Designing a minibinder against a DUF2286 domain-containing protein from Thermoproteaceae

Target sequence: MYRVYDRRVEIPIRISKGADEQARLRKLERWPREAGMTVVLDESGSNFSKLVQIYAADYGLELGEKKWDVKTEGDTIRAKLEIPLLKGGEVKGVAVMDVQIPKTPGGEEGNNVVYTADVQYYIEIDEQVLAESTTSGVVEFTL

Starting design: MDEELLKFVNFDAVLAGLYAFEGIYRVDYTYEDEDDGYVTFYLTLYDEDDNEIDARVRFPVRR

Here is the predicted structure of the unmutated complex.
Amino acid sequence: MYRVYDRRVEIPIRISKGADEQARLRKLERWPREAGMTVVLDESGSNFSKLVQIYAADYGLELGEKKWDVKTEGDTIRAKLEIPLLKGGEVKGVAVMDVQIPKTPGGEEGNNVVYTADVQYYIEIDEQVLAESTTSGVVEFTL
Amino acid sequence: MDEELLKFVNFDAVLAGLYAFEGIYRVDYTYEDEDDGYVTFYLTLYDEDDNEIDARVRFPVRR
Repeated sequence: MYRVYDRRVEIPIRISKGADEQARLRKLERWPREAGMTVVLDESGSNFSKLVQIYAADYGLELGEKKWDVKTEGDTIRAKLEIPLLKGGEVKGVAVMDVQIPKTPGGEEGNNVVYTADVQYYIEIDEQVLAESTTSGVVEFTL
Repeated sequence: MDEELLKFVNFDAVLAGLYAFEGIYRVDYTYEDEDDGYVTFYLTLYDEDDNEIDARVRFPVRR
């Protein structure tokens, strides 16, 4: 069962154990296999779906089946979520969330490895873009 | 528009990308609003052997 969470996950602060730093770096350099993603991806995008639902409700539309497309394109991981917006089974719009994360770190600072995540989303109904965003975030690993 | 919801939309995308990394099995997180108009997510990532790696993710949330 996958659930939509409307509150922040309360996570105990954890103290990392002394794992071999070189082993960790080697794991991070091995890029992901898609097989383990499906369950997690269903939980991912739940907040995007809530945002989409607000817009869809204003137009009397229902959300269709989430479609994930996750792949590695050269040195970049790309994850794309597409949600069709329906009225009576007919597609009237689409919502898209798209992220790119280069596999090559943008830098290192001490034991930290820094990546950039580029995120775009838009919601389109009747060929009119109602919401859109383009943002870059920083992902910093402490090894 | 729910401003809390907007904070997490960008994070949803990052979580999807993070789970595409080989060796990351689970992610736990908390977050904090910063005075500079950013939100910071504090992550603990677990590999398949339950080793822990700390990370943080920062996004602007308002203009």

The starting design has 63 residues and meets the target with a helix and a sheet. Its helix lies against the target's helical Asn47, Phe48 and Leu51, then continues toward a hydrophobic patch that includes the target's Ile77, Tyr115 and Phe141. Its third strand pairs with the target's last strand through backbone hydrogen bonds to Val138, Glu140 and Thr142. Every structure and outcome here is a computer prediction of how the two chains fit, and none has been measured.

1. What happens with L6F, near the start of the binder's helix? The substitution is predicted to destabilize the complex relative to the starting design, which is the current lead. The binder's Leu6 rests against the target's Leu51, whereas the Phe6 variant has no reliable placement. Both side chains are hydrophobic, so the ring's size or shape may be the difficulty.

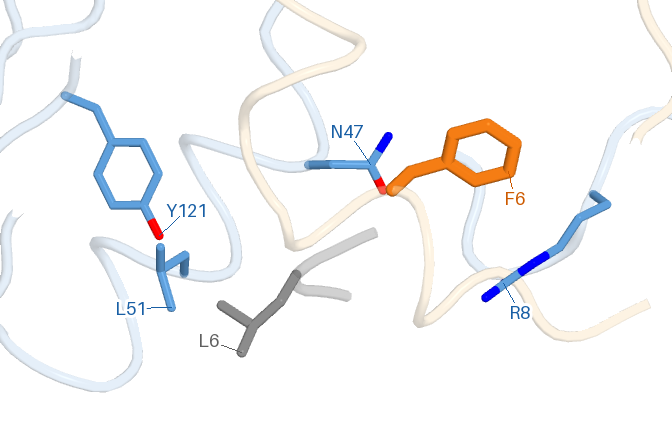
L6F is overlaid on the earlier pose near the target's Asn47, Leu51 and Tyr121, with the old side chain gray, the new one orange and target residues blue. Here and below, any dashes link polar atoms that lie close in one sampled model; the description keeps to bonds found in a majority of the models.

2. How does E22A, at the helix's other end, fare? Computed binding goes down. The binder's Glu22 lies against the target's Arg30, and with alanine the model cannot settle on a pose. A lone methyl group may be too small to maintain useful contact here.

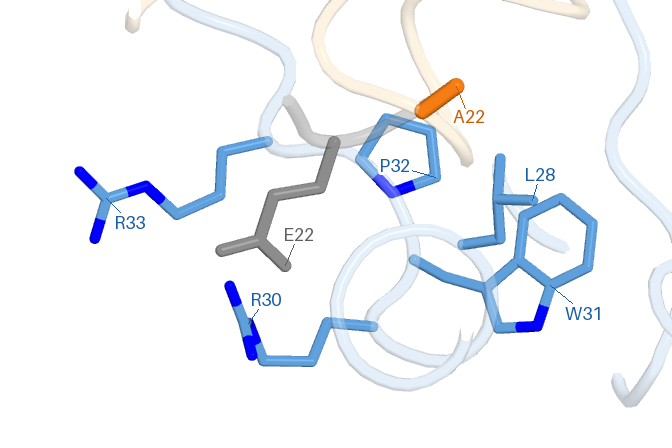
E22A is overlaid on the earlier pose beside the target's Arg30, Trp31 and Pro32.

3. What comes of combining F8E, V9G, Y19M and R56L? The variant scores below the current lead. In the lead, the binder's Phe8 touches the target's Asn47, Val9 nestles among the target's Asn47, Phe48, Leu51 and Tyr121, Tyr19 meets the target's Val40, and Arg56 forms a salt bridge with the target's Glu140. The variant's placement is uncertain. Glycine removes a packed side chain and tends to loosen helices, while leucine cannot form a salt bridge, but neither can be singled out.

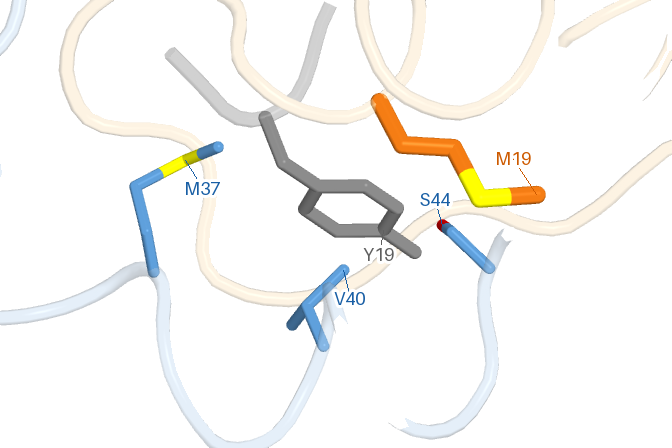
Y19M is overlaid on the earlier pose with the target's Met37, Val40 and Ser44.

4. And R56Q alone, in the third strand? This design is expected to be a weaker binder, and it has no dependable pose. The binder's Arg56 engages the target's Glu140 through backbone pairing, packing and a salt bridge. Glutamine could still pair its backbone but is shorter and neutral, which suggests that arginine's charge or reach matters.

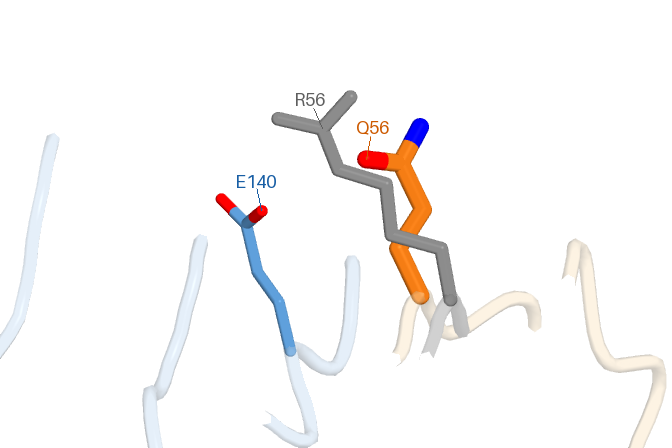
R56Q is overlaid on the earlier pose opposite the target's Glu140.

5. Where do A20I, E22Y, D54S and A55R take the design? Together they are predicted to destabilize the complex. The binder's Ala20 and Ala55 sit against the target's Ile77 and Phe141 respectively, Glu22 touches the target's Arg30, and Asp54 pairs with the backbone of the target's Thr142. No clear pose survives. Enlarging both alanines could crowd the interface, and arginine brings charge to an aromatic surface, though the individual effects are unknown.

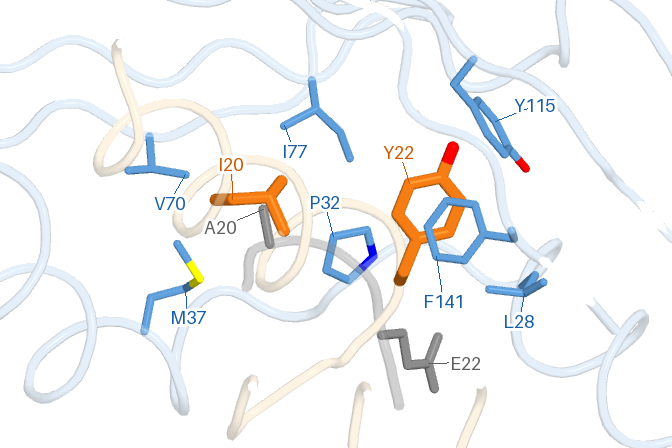
E22Y and A20I are overlaid on the earlier pose among the target's Pro32, Val70, Ile77 and Phe141.

6. What is the effect of F8D, V9K and D49K? Computed binding falls, and the model is unsure where the binder sits. The binder's Phe8, against the target's Asn47, and Val9, in its largely hydrophobic pocket, both become charged. The binder's loop residue Asp49, which forms a salt bridge with the target's Lys27, reverses its charge. Burying a charge and facing lysine with lysine are both plausible costs.

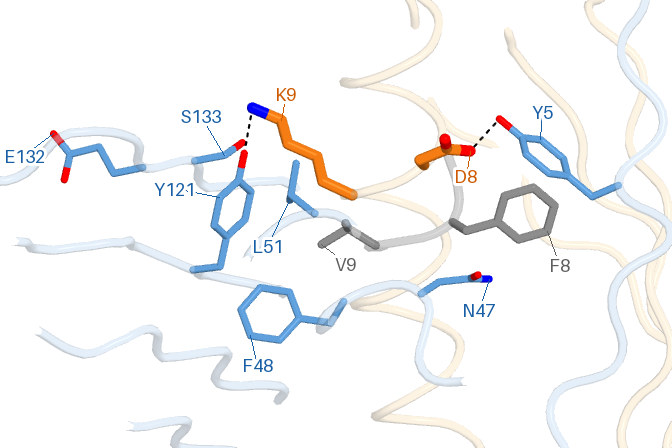
V9K and F8D are shown with the target's Asn47, Phe48, Leu51 and Tyr121.

7. How do Y25E, V27A and V57I play out in the binder's sheet? The variant scores above the starting design and becomes the current lead. Binder positions 25 and 27 had no steady target contact; Glu25 now grazes the target's Val40, while Ala27 still has none. The binder's Ile57 meets the target's Val139, as valine did, with one more carbon. The pose shifts, bringing the binder's Leu18, Ile53 and Arg58 against the target's Val139, Phe141 and Val138, respectively. Closer packing along this strand may explain the gain, which belongs to the set as a whole.

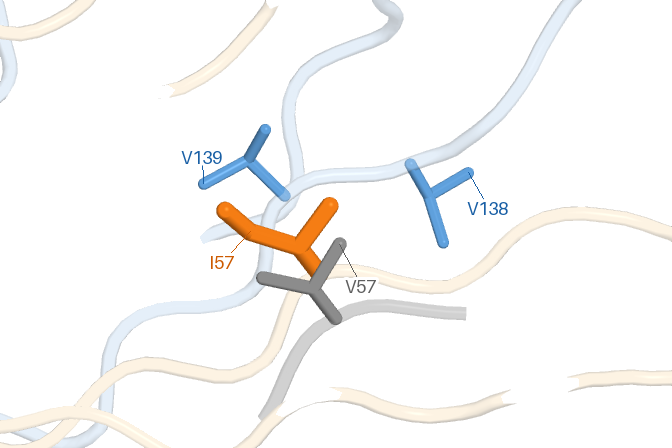
V57I is shown beside the target's Val138 and Val139.

8. What about L6I, V9N and R56T? This design is expected to be a much weaker binder than the current lead, and no trustworthy pose emerges. The binder's Leu6, against the target's Leu51, is swapped for an isomer. Asparagine puts a polar amide where the binder's Val9 meets the target's Phe48, Leu51 and Tyr121, and threonine gives up the salt bridge to the target's Glu140. These last two echo earlier losses, making them the likelier causes.

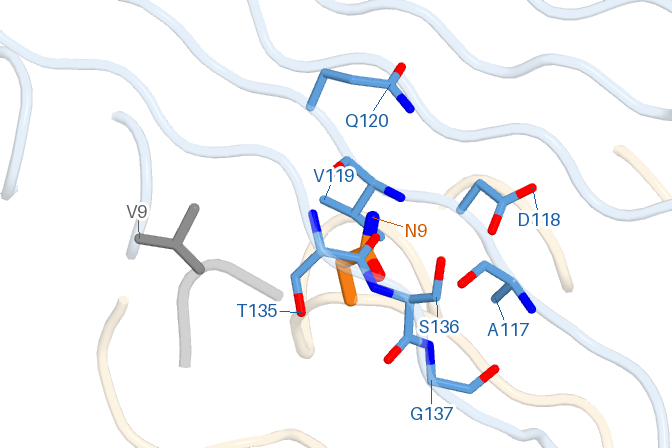
V9N is overlaid on the earlier pose with the target's Val119, Gln120 and Thr135.

9. What follows from L45N, I53P and D54K, in the second and third strands? Computed binding drops sharply, leaving the binder's position unresolved. In the lead, the binder's Leu45 and Ile53 both press on the target's Phe141, and Asp54 pairs with the target's Thr142. Asparagine is a poor substitute for a hydrophobic contact, and proline, lacking a backbone NH, may distort the strand just where it pairs.

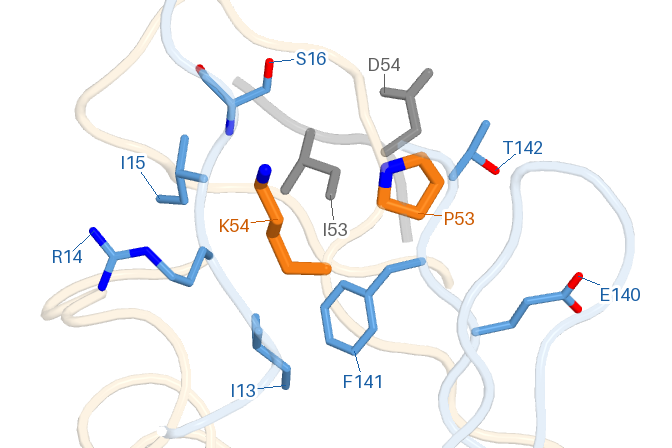
D54K and I53P are overlaid on the earlier pose near the target's Ile15, Phe141 and Thr142.

10. Does Y46I, in the second strand, make a difference? It is predicted to destabilize the complex. Neither tyrosine nor isoleucine at this binder position holds a steady target contact, yet the pose shifts and the binder's Arg58 stops packing against the target's Val138. The effect appears indirect, and the contacts do not reveal its cause.

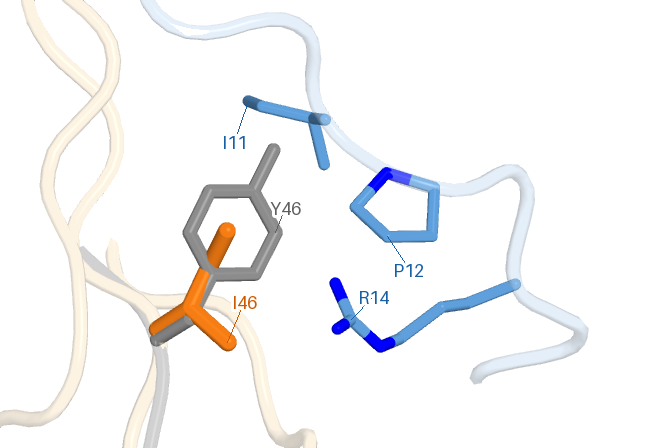
Y46I is shown with the old binder overlaid on the new pose, near the target's Ile11, Pro12 and Arg14.

11. How does L6I fare alongside R62P, in the binder's tail? Computed binding goes up, and both substitutions enter the current lead. The binder's Ile6 only brushes the target's Tyr121, where leucine lay against the target's Leu51, and Pro62 loses arginine's faint contact with the target's Ser133. As the pose adjusts, the binder's Ile53 reaches the target's Ile13. These contacts explain little, although proline may stiffen the tail. Evidently isoleucine at position 6 can be tolerated.

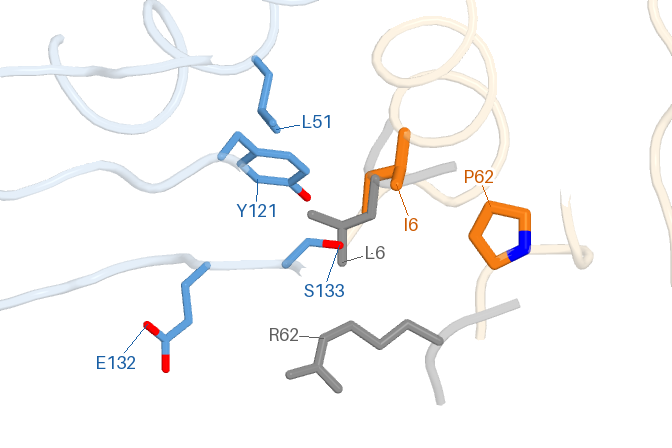
L6I and R62P are shown with the target's Leu51, Tyr121, Glu132 and Ser133.

12. What do N10F, Y19R, E22I and E34D bring? The variant is expected to be a stronger binder and takes over as the current lead. The binder's Asn10 scarcely reached the target's Val119 and Thr135; Phe10 covers both, along with the target's Tyr121, Ser133 and Thr134. The binder's Arg19 keeps tyrosine's contact with the target's Val40, hydrogen-bonds to its backbone and touches neighboring Leu41. The binder's Ile22 trades glutamate's contacts with the target's Arg8 and Val9 for its aromatic Trp31 and Phe141, while Asp34 has no steady contact, as before. In the shifted pose, the binder's Pro60 and Pro62 engage the target's Thr135, though its Asp12 and Ala20 lose some contacts. Added hydrophobic burial probably helps, but no substitution is isolated.

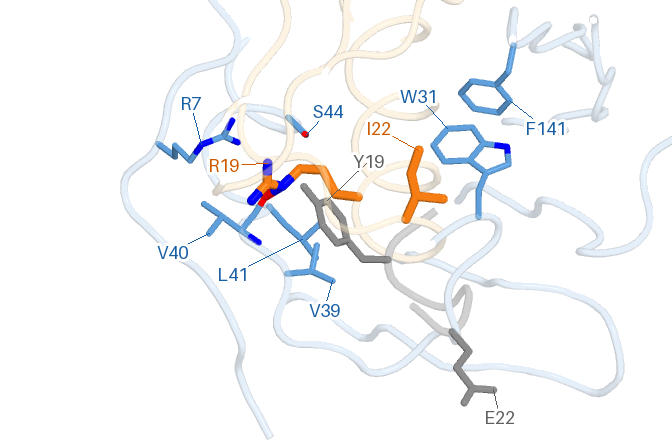
Y19R and E22I are shown with the target's Trp31, Val40, Leu41 and Phe141.

13. What does F21M do, late in the helix? It is predicted to stabilize the complex and is kept in the current lead. The binder's Phe21 touched the target's Pro32, Ile77, Ile101, Lys103 and Tyr115. Methionine retains Ile77 and Tyr115, adds Phe141 and makes a backbone hydrogen bond with the target's Val9. The binder's Arg19 also gains a salt bridge to the target's Asp42. A flexible hydrophobic chain may fit this pocket more comfortably than a rigid ring.

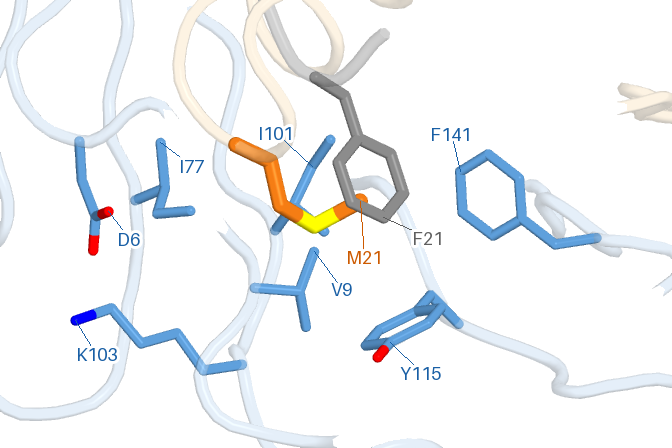
F21M is shown among the target's Val9, Ile77, Tyr115 and Phe141.

14. Where do D12T and I24E leave the design? It scores far below the current lead, with no credible pose. The binder's Asp12 hydrogen-bonds to the backbone of the target's Ser46 and Asn47, at the start of a helix, where a carboxylate is a natural cap. Threonine lacks that charge. Glutamate, meanwhile, puts a charge where the binder's loop residue Ile24 leans on the target's Leu41. Either could account for the loss.

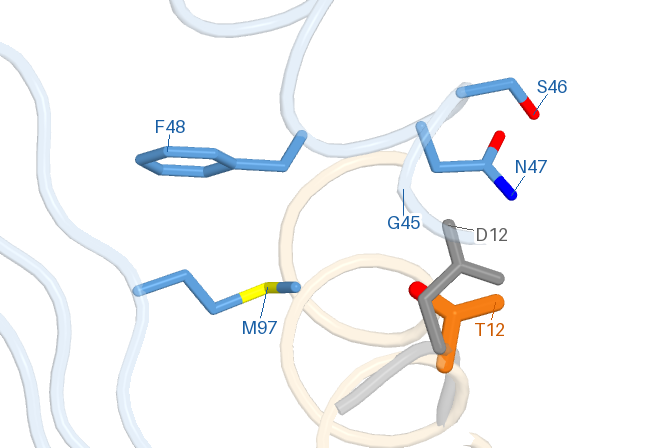
D12T is overlaid on the earlier pose beside the target's Gly45, Ser46, Asn47 and Phe48.

15. How about A20H, E48Y and R58N? Computed binding goes down. Where the binder's Ala20 made only glancing contacts, histidine touches the target's Glu10, Val70, Lys71 and Ile77 and hydrogen-bonds to its Thr72. The binder's Tyr48 skims the target's N-terminus, and Asn58 preserves the backbone bond to the target's Val138. Elsewhere the binder's Leu15 gains the target's Val39, but its Val14, Arg19 and Thr44 lose the target's Ala117, Val4 and Lys27, respectively. The new contacts may come at the expense of the wider fit.

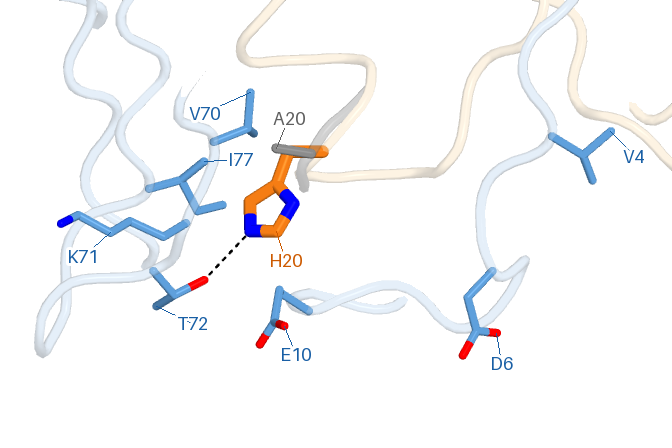
A20H is shown with the target's Glu10, Val70, Lys71, Thr72 and Ile77.

16. What happens with I53M, in the third strand? The variant is expected to be a weaker binder. Methionine still meets the target's Phe141, but the binder's Glu52 loses its hydrogen bonds to the target's Ser16, and Val14 loses the target's Ala117. Isoleucine's branched side chain favors strands and may hold this stretch in better alignment.

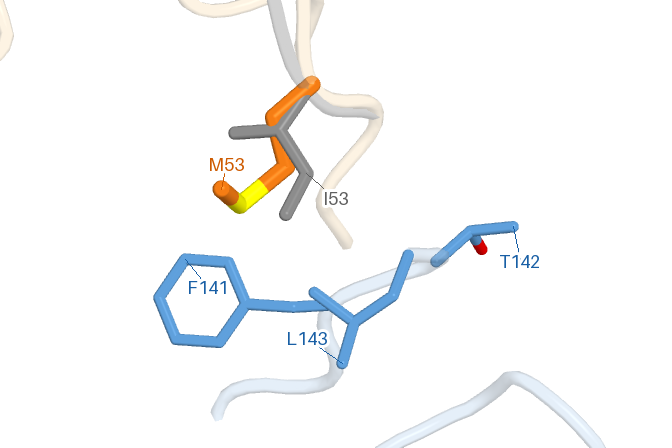
I53M is shown with the old binder overlaid on the new pose, beside the target's Phe141, Thr142 and Leu143.

The best design overall comes from trial 13 and carries L6I, N10F, Y19R, F21M, E22I, Y25E, V27A, E34D, V57I and R62P. It is predicted to bind far more strongly than the starting design, with a confidently modelled interface.

Final design: MDEELIKFVFFDAVLAGLRAMIGIERADYTYEDDDDGYVTFYLTLYDEDDNEIDARIRFPVPR

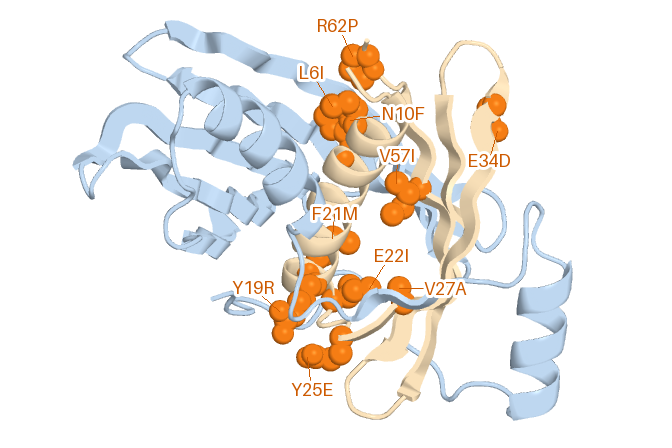
The whole final complex is shown with the target pale blue, the binder pale orange and side chains that differ from the start as orange spheres.

The predictions favor a binder that lays a largely hydrophobic helix face on the target and pairs with its strands on both sides. In the final model, the binder's Glu25, Ala27 and Tyr29 bond to the backbone of the target's Leu41, Val39 and Met37, while its Asp54, Arg56 and Arg58 pair with the target's Thr142, Glu140 and Val138. Along the helix, the favored residues are aliphatic at binder positions 6 and 9, near the target's Leu51, aromatic at 10, over the target's Val119 and Tyr121, and small at 20. The target's Phe141 gathers hydrophobic partners, including the binder's Leu18, Met21, Ile22, Leu45 and Ile53. Charges belong where they have partners: the binder's Asp12 at the start of the target's helix, Arg19 beside the target's Asp42, and Arg56 opposite the target's Glu140.

Single substitutions argue for methionine over phenylalanine at binder position 21, and against phenylalanine at 6, alanine at 22, isoleucine at 46, methionine at 53 and glutamine at 56. Less certainly, since they come only in combinations, the predictions also disfavor glycine at 9, polar or charged residues at 9, 24 and 45, the loss of Asp12, and proline in the pairing strand.